A leucine lies exposed on a helix at the centre of this binding site, offering a nonpolar surface for a binder to close around. The target is a MafI family immunity protein from Pseudomonas, and the binder is a 65-residue minibinder. Every structure and outcome here is a computed prediction, not a laboratory measurement.

Target sequence: MSRDDVFVEKSLTALLEELESQPEMAIFFASDILGYEDTLSNIREWLEDDGEYGLAYEVMVSLLERFDFKISGKSAVRLLEVGLYFGYKTDLESDRDLDWRT

Starting binder: MEELLREYEERLSNAKSVEEKIEVMRELVEEFRKLVEKGEFDARGEDGGVKIIIRMLRQLNRAIA

Folding the sequences together gives this model.
């Protein structure tokens, strides 16, 4: 429950809300094992209940890669910031005591 | 707008280390945020831009792995 986890959760939740606002995209999920609603519902549970931010991020990136969702410029920036945060976290784990984030 | 993103994608591909890739992505975030704040980026019309962003995130993730 770090401050960085709050930033990631809020950013991914805002992006999820944009995906949820596009139910017309559900027709493109017809060949998928999970439908549009079930897929997004799983992501919400990961974010809100399970603290699985990495999983939520990866699945949302996969959705944006596979489907032509529209997202705002703000959500695009949020996605980039989250991706960069995960890159920093991996790169900085050996330097955890040098904490510019806290 | 897509032209800007493709220029960053090329820089990312040419970066040889994880540190260099992170720096390229940091510069992108700063520039993109400025454009969004100024209203010069039309988010609704930038489908091609999203795909370029996804490709760059995939490059970063692979470099970290």
């Amino acid at each position: 429950m770090s401050r960085d986890d709050v930033f990631v959760e809020k950013s991914l939740t805002a992006l999820l809300e944009e995906l949820e606002s596009q139910p017309e995209m559900a027709i493109f999920f017809a060949s998928d094992i999970l439908g549009y609603e079930d897929t997004l519902s799983n992501i919400r549970e990961w974010l809100e209940d399970d603290g699985e931010y990495g999983l939520a991020y990866e699945v949302m990136v996969s959705l944006l890669e596979r489907f032509d969702f529209k997202i705002s410029g703000k959500s695009a920036v949020r996605l980039l910031e989250v991706g960069l945060y995960f890159g920093y976290k991996t790169d900085l784990e050996s330097d955890r005591d040098l904490d510019w984030r806290t | 707008m897509e032209e800007l993103l493709r220029e960053y994608e090329e820089r990312l591909s040419n970066a040889k280390s994880v540190e260099e890739k992170i720096e390229v992505m940091r510069e992108l975030v700063e520039e993109f945020r400025k454009l969004v704040e100024k209203g010069e980026f039309d988010a609704r019309g930038e489908d091609g831009g999203v795909k370029i962003i996804i490709r760059m995130l995939r490059q970063l993730n692979r470099a970290i792995a």

That leucine is target Leu80, and the binder's second and third helices meet over it while the loop between them runs past target Lys70 to Gly73. Below, target residues are always marked as such, and all others are the binder's. The starting binder is the current lead until a design improves on it.

## Positions 22, 32 and 58

After Ile22 to Ser, Phe32 to Met and Arg58 to Asn, does predicted binding go down? No, it stays about level, and the lead is unchanged. Met32 covers the same target residues as the phenylalanine: Ala76, Val77 and Leu80. Ser22 gives up packing against target Tyr88 and Asp91, and Asn58 loses the salt bridges to target Glu58 and Glu65. New contacts from Met25 and Leu60 to target Leu84 may compensate.

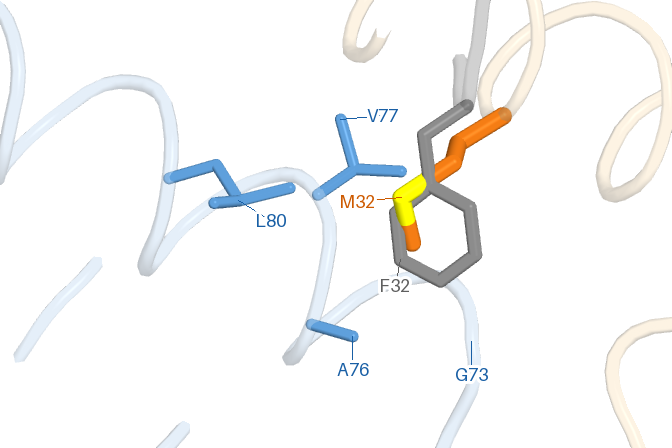
Phe32 to Met, with the old side chain gray, the new one orange, and target Ala76, Val77 and Leu80 blue. These views use one predicted model apiece and draw its polar contacts as dashes; the discussion ignores those that don't recur across predictions.

## Positions 22 and 57

Is Ile22 to Val with Leu57 to Trp neutral for binding? No, it is predicted to be severely detrimental. The binder can no longer be placed on the target with confidence, so there are no new contacts to read. Leu57 rests against target Leu79 and Leu80, where tryptophan is plausibly too bulky, though its effect is not isolated.

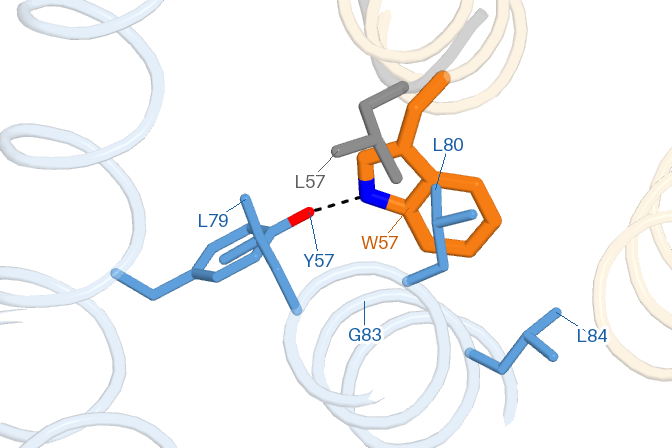
Leu57 to Trp, with target Tyr57, Leu79, Leu80 and Gly83.

## Positions 64 and 65

How does a design with Ile64 to Ser and Ala65 to Gln compare with the current lead? It comes out ahead in predicted affinity, and both substitutions carry forward. Ile64 lies against target Gly87 and Thr90, whereas the small, polar serine keeps only the threonine contact. Position 65 has no lasting contact either way. Leu60 settles onto target Leu84, which may help, but the contacts offer no clear explanation.

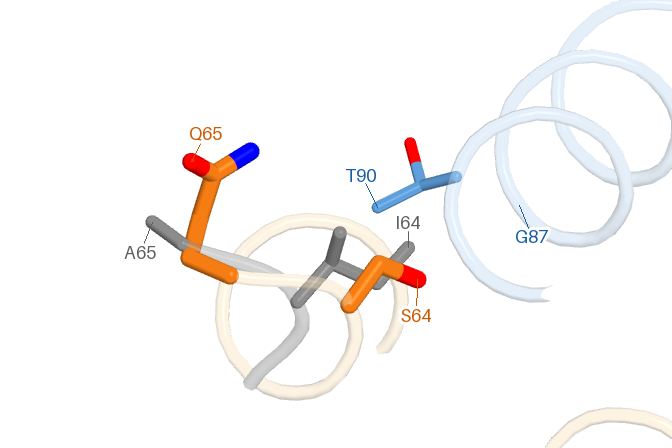
Ile64 to Ser and Ala65 to Gln, with target Gly87 and Thr90.

## Positions 44 and 60

Would Arg44 to Phe with Leu60 to Phe bind better or worse than the current lead? Worse, by prediction. Where Arg44 only grazes the target, Phe44 meets target Ile71 and Ala76 and forms a backbone hydrogen bond with the former. Phe60 spreads from target Leu84 onto target Gly83 and Gly87, while Ser64 leaves target Thr90. The rings add contact but may shift the end of the third helix.

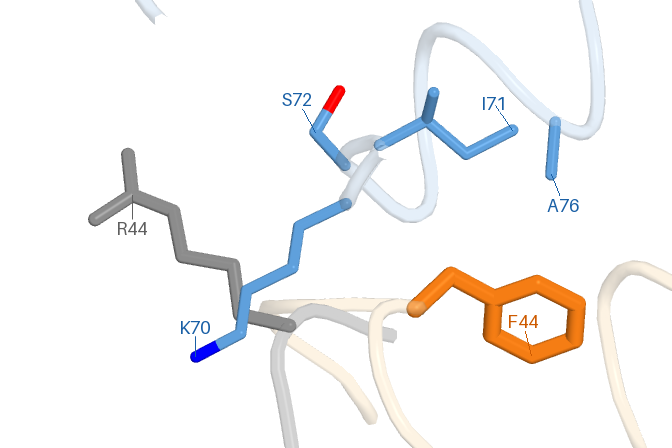
Arg44 to Phe, with target Lys70, Ile71, Ser72 and Ala76.

## Positions 47 and 60

Does Asp47 to Pro with Leu60 to Phe outperform the current lead? No, its modelled binding is weaker. Proline removes the salt bridge to target Lys70. Phe60 again reaches target Gly83 and Gly87, and Ser64 again loses target Thr90. The repetition casts suspicion on the ring at 60, although neither design tests it alone.

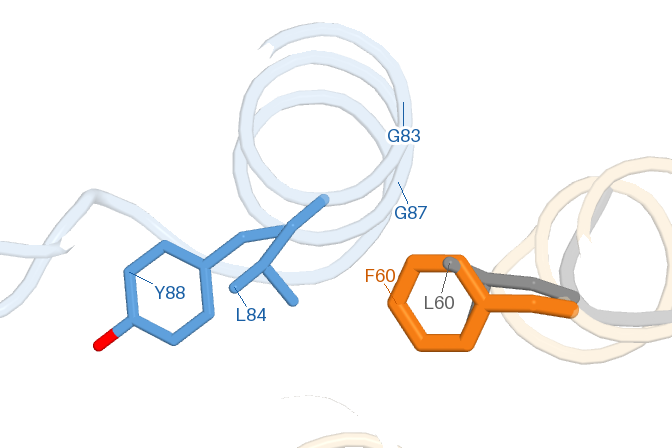
Leu60 to Phe, with target Gly83, Leu84 and Gly87.

## Positions 22 and 25

Does predicted binding drop after Ile22 to Arg and Met25 to Leu? Yes, it drops. Arg22 keeps the contact with target Tyr88, adding a salt bridge to target Asp91 and a hydrogen bond to the backbone of target Gly87. Leu25 sits more firmly on target Leu84 than the methionine does. These apparent gains leave the decline unexplained.

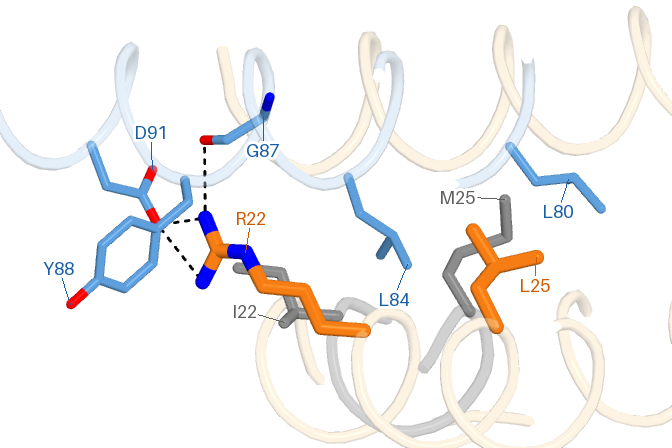
Ile22 to Arg and Met25 to Leu, with target Leu84, Gly87, Tyr88 and Asp91.

## Positions 22, 26 and 36

Are Ile22 to Val, Arg26 to Tyr and Val36 to Ser together neutral? No, they are expected to harm binding. Val22 keeps target Tyr88 but no longer reaches target Asp91. Tyr26 stays on target Leu84 without the arginine's hydrogen bond to target Tyr88. Ser36 surrenders most of the valine's packing on target Gly73, Lys74 and Val77. Any of these losses could contribute.

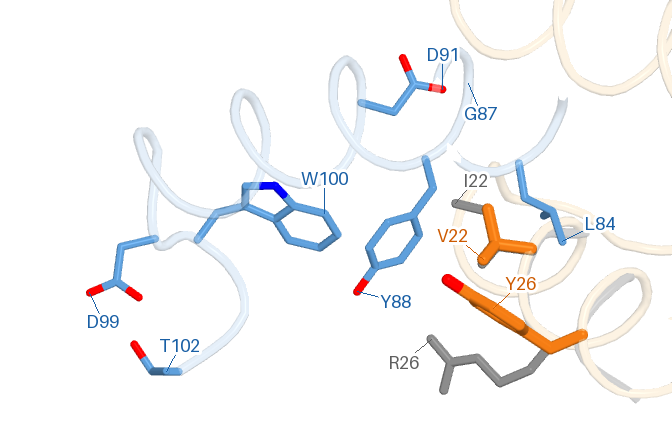
Arg26 to Tyr and Ile22 to Val, with target Leu84, Tyr88 and Asp91.

## Positions 44 and 54

How does Arg44 to Tyr with Ile54 to Val compare in predicted affinity? It closely matches the current lead, which stays. Tyr44 lies along target Ser72, Gly73 and Ala76, replacing a loosely engaged arginine. Val54 reaches target Val61, Leu64 and Glu65 just as isoleucine does, suggesting that the extra carbon is dispensable.

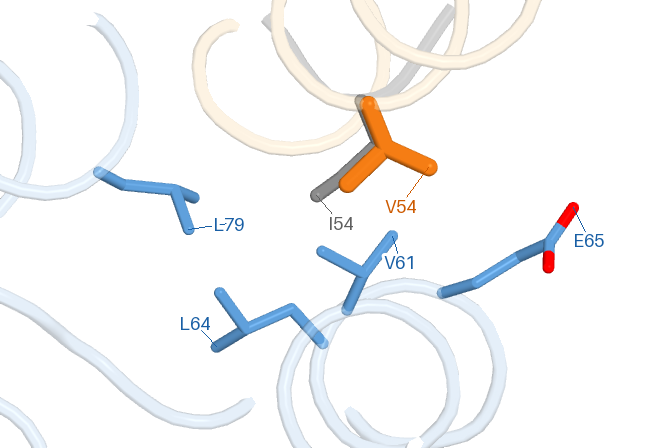
Ile54 to Val, with target Val61, Leu64 and Glu65.

## Positions 32, 43 and 54

Would a design with Phe32 to Met, Ala43 to Lys and Ile54 to Val hold the target more or less tightly than the current lead? More tightly, the prediction says, and this design becomes the current lead. Met32 keeps target Val77 and Leu80 but lets go of target Ala76, Lys43 only skims the surface, and Val54 retains its partners. The benefit may be indirect: in the loop, Phe41 gains a backbone hydrogen bond with target Gly73, and Arg44 now hydrogen-bonds to target Ser21. No single substitution can take the credit.

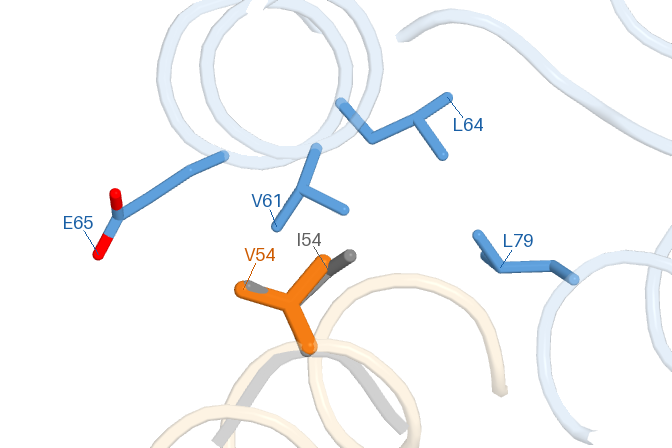
Ile54 to Val, with target Val61, Leu64, Glu65 and Leu79.

## Positions 36, 57 and 65

Does a design with Val36 to Leu, Leu57 to Val and Gln65 to Trp beat the current lead? No, it underperforms in computed binding. Leu36 adds target Val77, and Trp65 finds no lasting partner. Val57 trades target Leu79 and Gly83 for target Val61 and Leu80, while Val54 loses target Val61. A shorter, beta-branched side chain may fill this central spot less well.

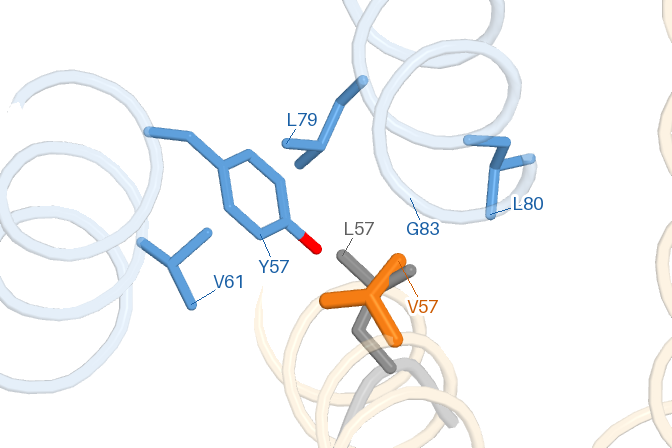
Leu57 to Val, with target Val61, Leu79, Leu80 and Gly83.

## Positions 28, 44 and 57

After Leu28 to Glu, Arg44 to Leu and Leu57 to Met, does predicted binding fall? Yes, sharply. Glu28 brings a charge against nonpolar target Leu80, which is probably costly. Leu44 makes a backbone hydrogen bond with target Ile71 but forfeits the arginine's hydrogen bonds to target Ser21 and its salt bridge to target Glu24. Met57 keeps target Leu79 and shifts from target Gly83 to target Tyr57 and Leu80. The damage may be shared.

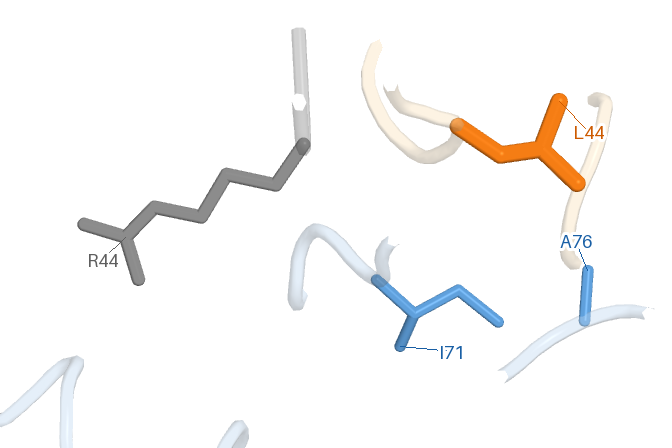
Arg44 to Leu, with the old binder laid onto the new pose beside target Ile71 and Ala76.

## Positions 29, 44 and 51

Is the combination of Val29 to Tyr, Arg44 to Tyr and Lys51 to Tyr neutral? No, it weakens modelled binding. Tyr29 extends to target Val77, Leu84 and Trp100, but the other tyrosines hardly engage. The polar contacts of Arg44 disappear, as do the salt bridge from Lys51 to target Asp68 and its hydrogen bonds to the backbone of target Leu64, Glu65 and Phe67. Lysine's amino group suits the carbonyls exposed at a helix end, a role tyrosine seems unable to fill.

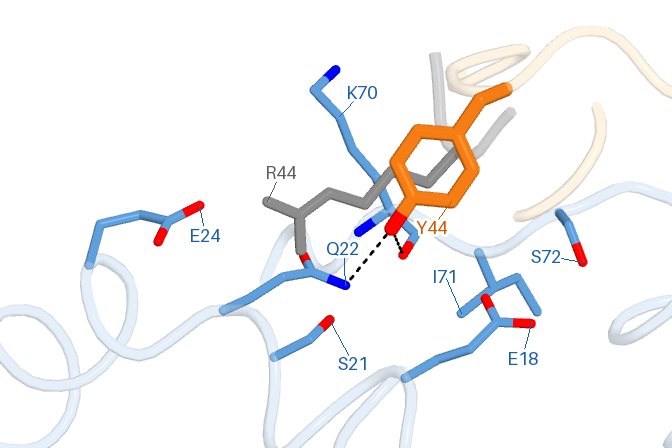
Arg44 to Tyr, with target Ser21, Gln22, Glu24, Lys70 and Ile71.

## Positions 35 and 61

How does Leu35 to Lys with Asn61 to His compare with the current lead? It has higher predicted affinity, and both substitutions are kept. Asn61 has no lasting contact in the outgoing lead, whereas His61 hydrogen-bonds to target Tyr57 and nestles against that ring and target Gly83 and Phe86. A polar ring able to do both jobs is the likelier cause, though Lys35, which makes no steady contact, could help indirectly.

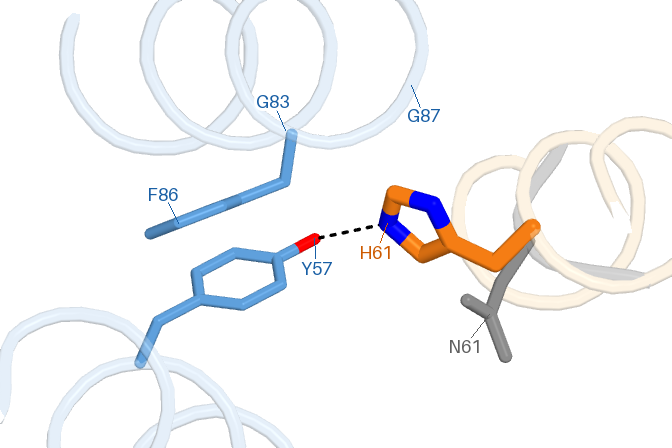
Asn61 to His, with target Tyr57, Gly83 and Phe86.

## Positions 22 and 45

Would Ile22 to Arg with Gly45 to Leu bind better or worse? It is predicted to bind worse than the current lead. Arg22 again adds polar contacts with target Gly87 and Asp91. Leu45 preserves the backbone hydrogen bond with target Ile71, but Phe41 loses its own with target Gly73, and Arg44 leaves target Gln22. Glycine may allow a loop shape that leucine strains.

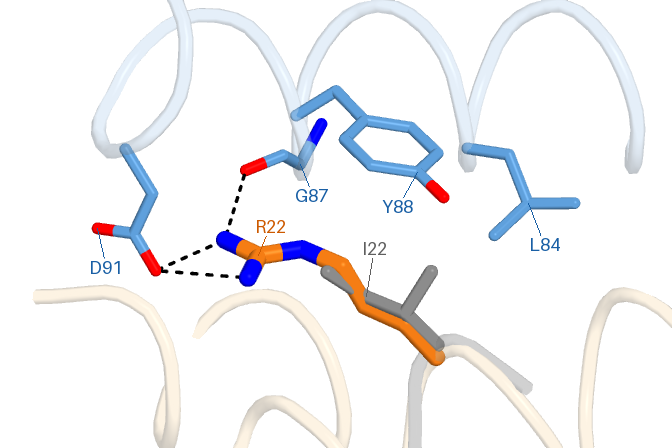
Ile22 to Arg, with target Gly87, Tyr88 and Asp91.

## Positions 22 and 47

Does Ile22 to Arg with Asp47 to Pro outperform the current lead? No, their predicted binding is alike, and neither substitution is kept. Arg22 holds target Tyr88 and bonds to the backbone of target Gly87, this time without a salt bridge. Pro47 touches target Asp68 and Lys70, replacing an aspartate that by now has no steady partner. Arg22 therefore need not be harmful in itself.

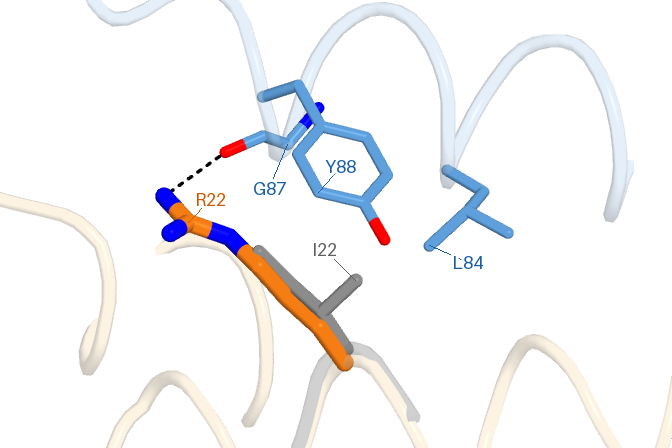
Ile22 to Arg, with target Leu84, Gly87 and Tyr88.

## Positions 26 and 45

Does expected binding go down after Arg26 to Glu and Gly45 to Leu? Yes, it does. Glu26 keeps the contacts with target Leu84 and Tyr88 but loses the hydrogen bond to the backbone of target Thr102, and its charge may suit this acidic region poorly. Leu45 adds packing on target Ile71, yet Ile53 slips off target Ala76 and Leu79. Both designs containing Leu45 fall short, though neither isolates it.

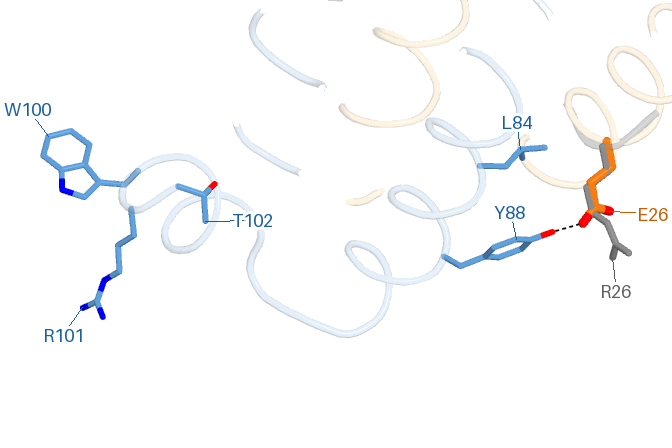
Arg26 to Glu, with target Leu84, Tyr88 and Thr102.

## Positions 29 and 44

Is Val29 to Ala with Arg44 to Phe a neutral change? No, it is detrimental to predicted binding. Ala29 still reaches target Leu80 but not target Glu81. Phe44 lies on target Ile71, Gly73 and Ala76 without the hydrogen bond to target Ser21, and Gly45 loses its backbone bond with target Ile71. Thinner packing and a displaced loop could both matter.

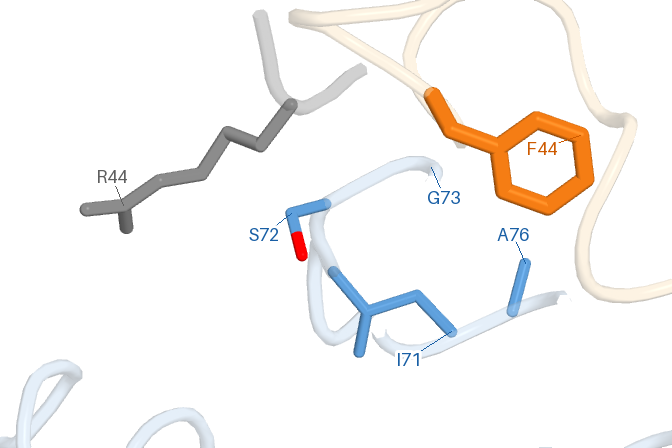
Arg44 to Phe, with the old binder laid onto the new pose beside target Ile71, Gly73 and Ala76.

## Positions 18 and 46

How does Val18 to Leu with Glu46 to Gly compare in computed affinity? It is about even with the current lead, which stands. Leu18 turns a glancing contact with target Asp91 into packing, and Gly46 merely brushes target Lys70 where the glutamate has no steady partner. Both positions appear peripheral.

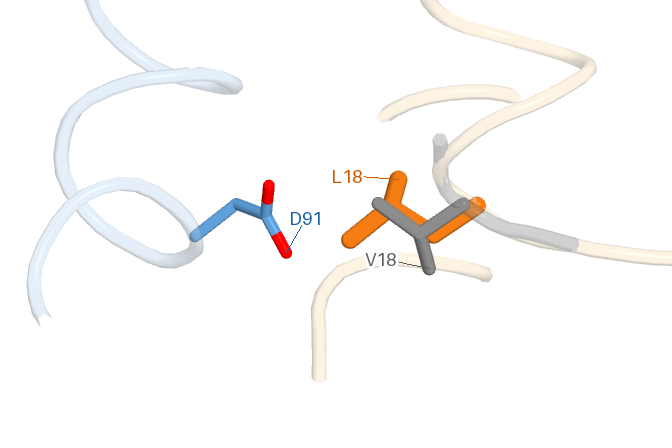
Val18 to Leu, with target Asp91.

## What does this target want?

The best design combines Phe32 to Met, Leu35 to Lys, Ala43 to Lys, Ile54 to Val, Asn61 to His, Ile64 to Ser and Ala65 to Gln. It is predicted to bind far better than the start, with a confidently modelled interface.

Final binder: MEELLREYEERLSNAKSVEEKIEVMRELVEEMRKKVEKGEFDKRGEDGGVKIIVRMLRQLHRASQ

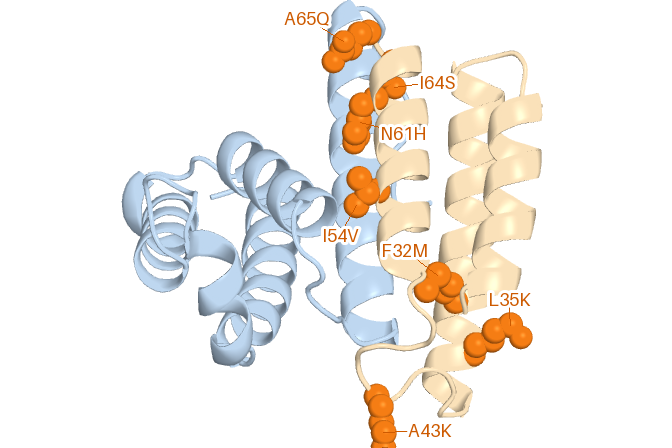
The whole final complex, with the target pale blue, the binder pale orange and side chains that differ from the start as orange spheres.

The predictions favor a core of medium-sized nonpolar side chains. Leu28, Val29, Met32 and Ile53 surround target Leu80, Leu57 meets target Leu79 and Gly83, Val54 lies on target Val61 and Leu64, and Met25 and Leu60 cover target Leu84.

Around that core they favor specific polar partners: Lys51 at the helix end near target Asp68, Arg26 by target Tyr88 and Thr102, and a hydrogen-bonding ring, His61, against target Tyr57. The loop fares best with Gly45, backbone bonds to target Ile71 and Gly73, and Arg44 once it reaches target Ser21.

The designs predicted to bind less well suggest avoiding a replacement for Leu57, a ring at 60, an acid at 26 or 28, and bulk at 45, although all were tested alongside other substitutions. Extra contact alone is a poor guide, since neither the salt bridge from Arg22 nor the broader reach of Phe60 or Tyr29 comes with better predicted binding.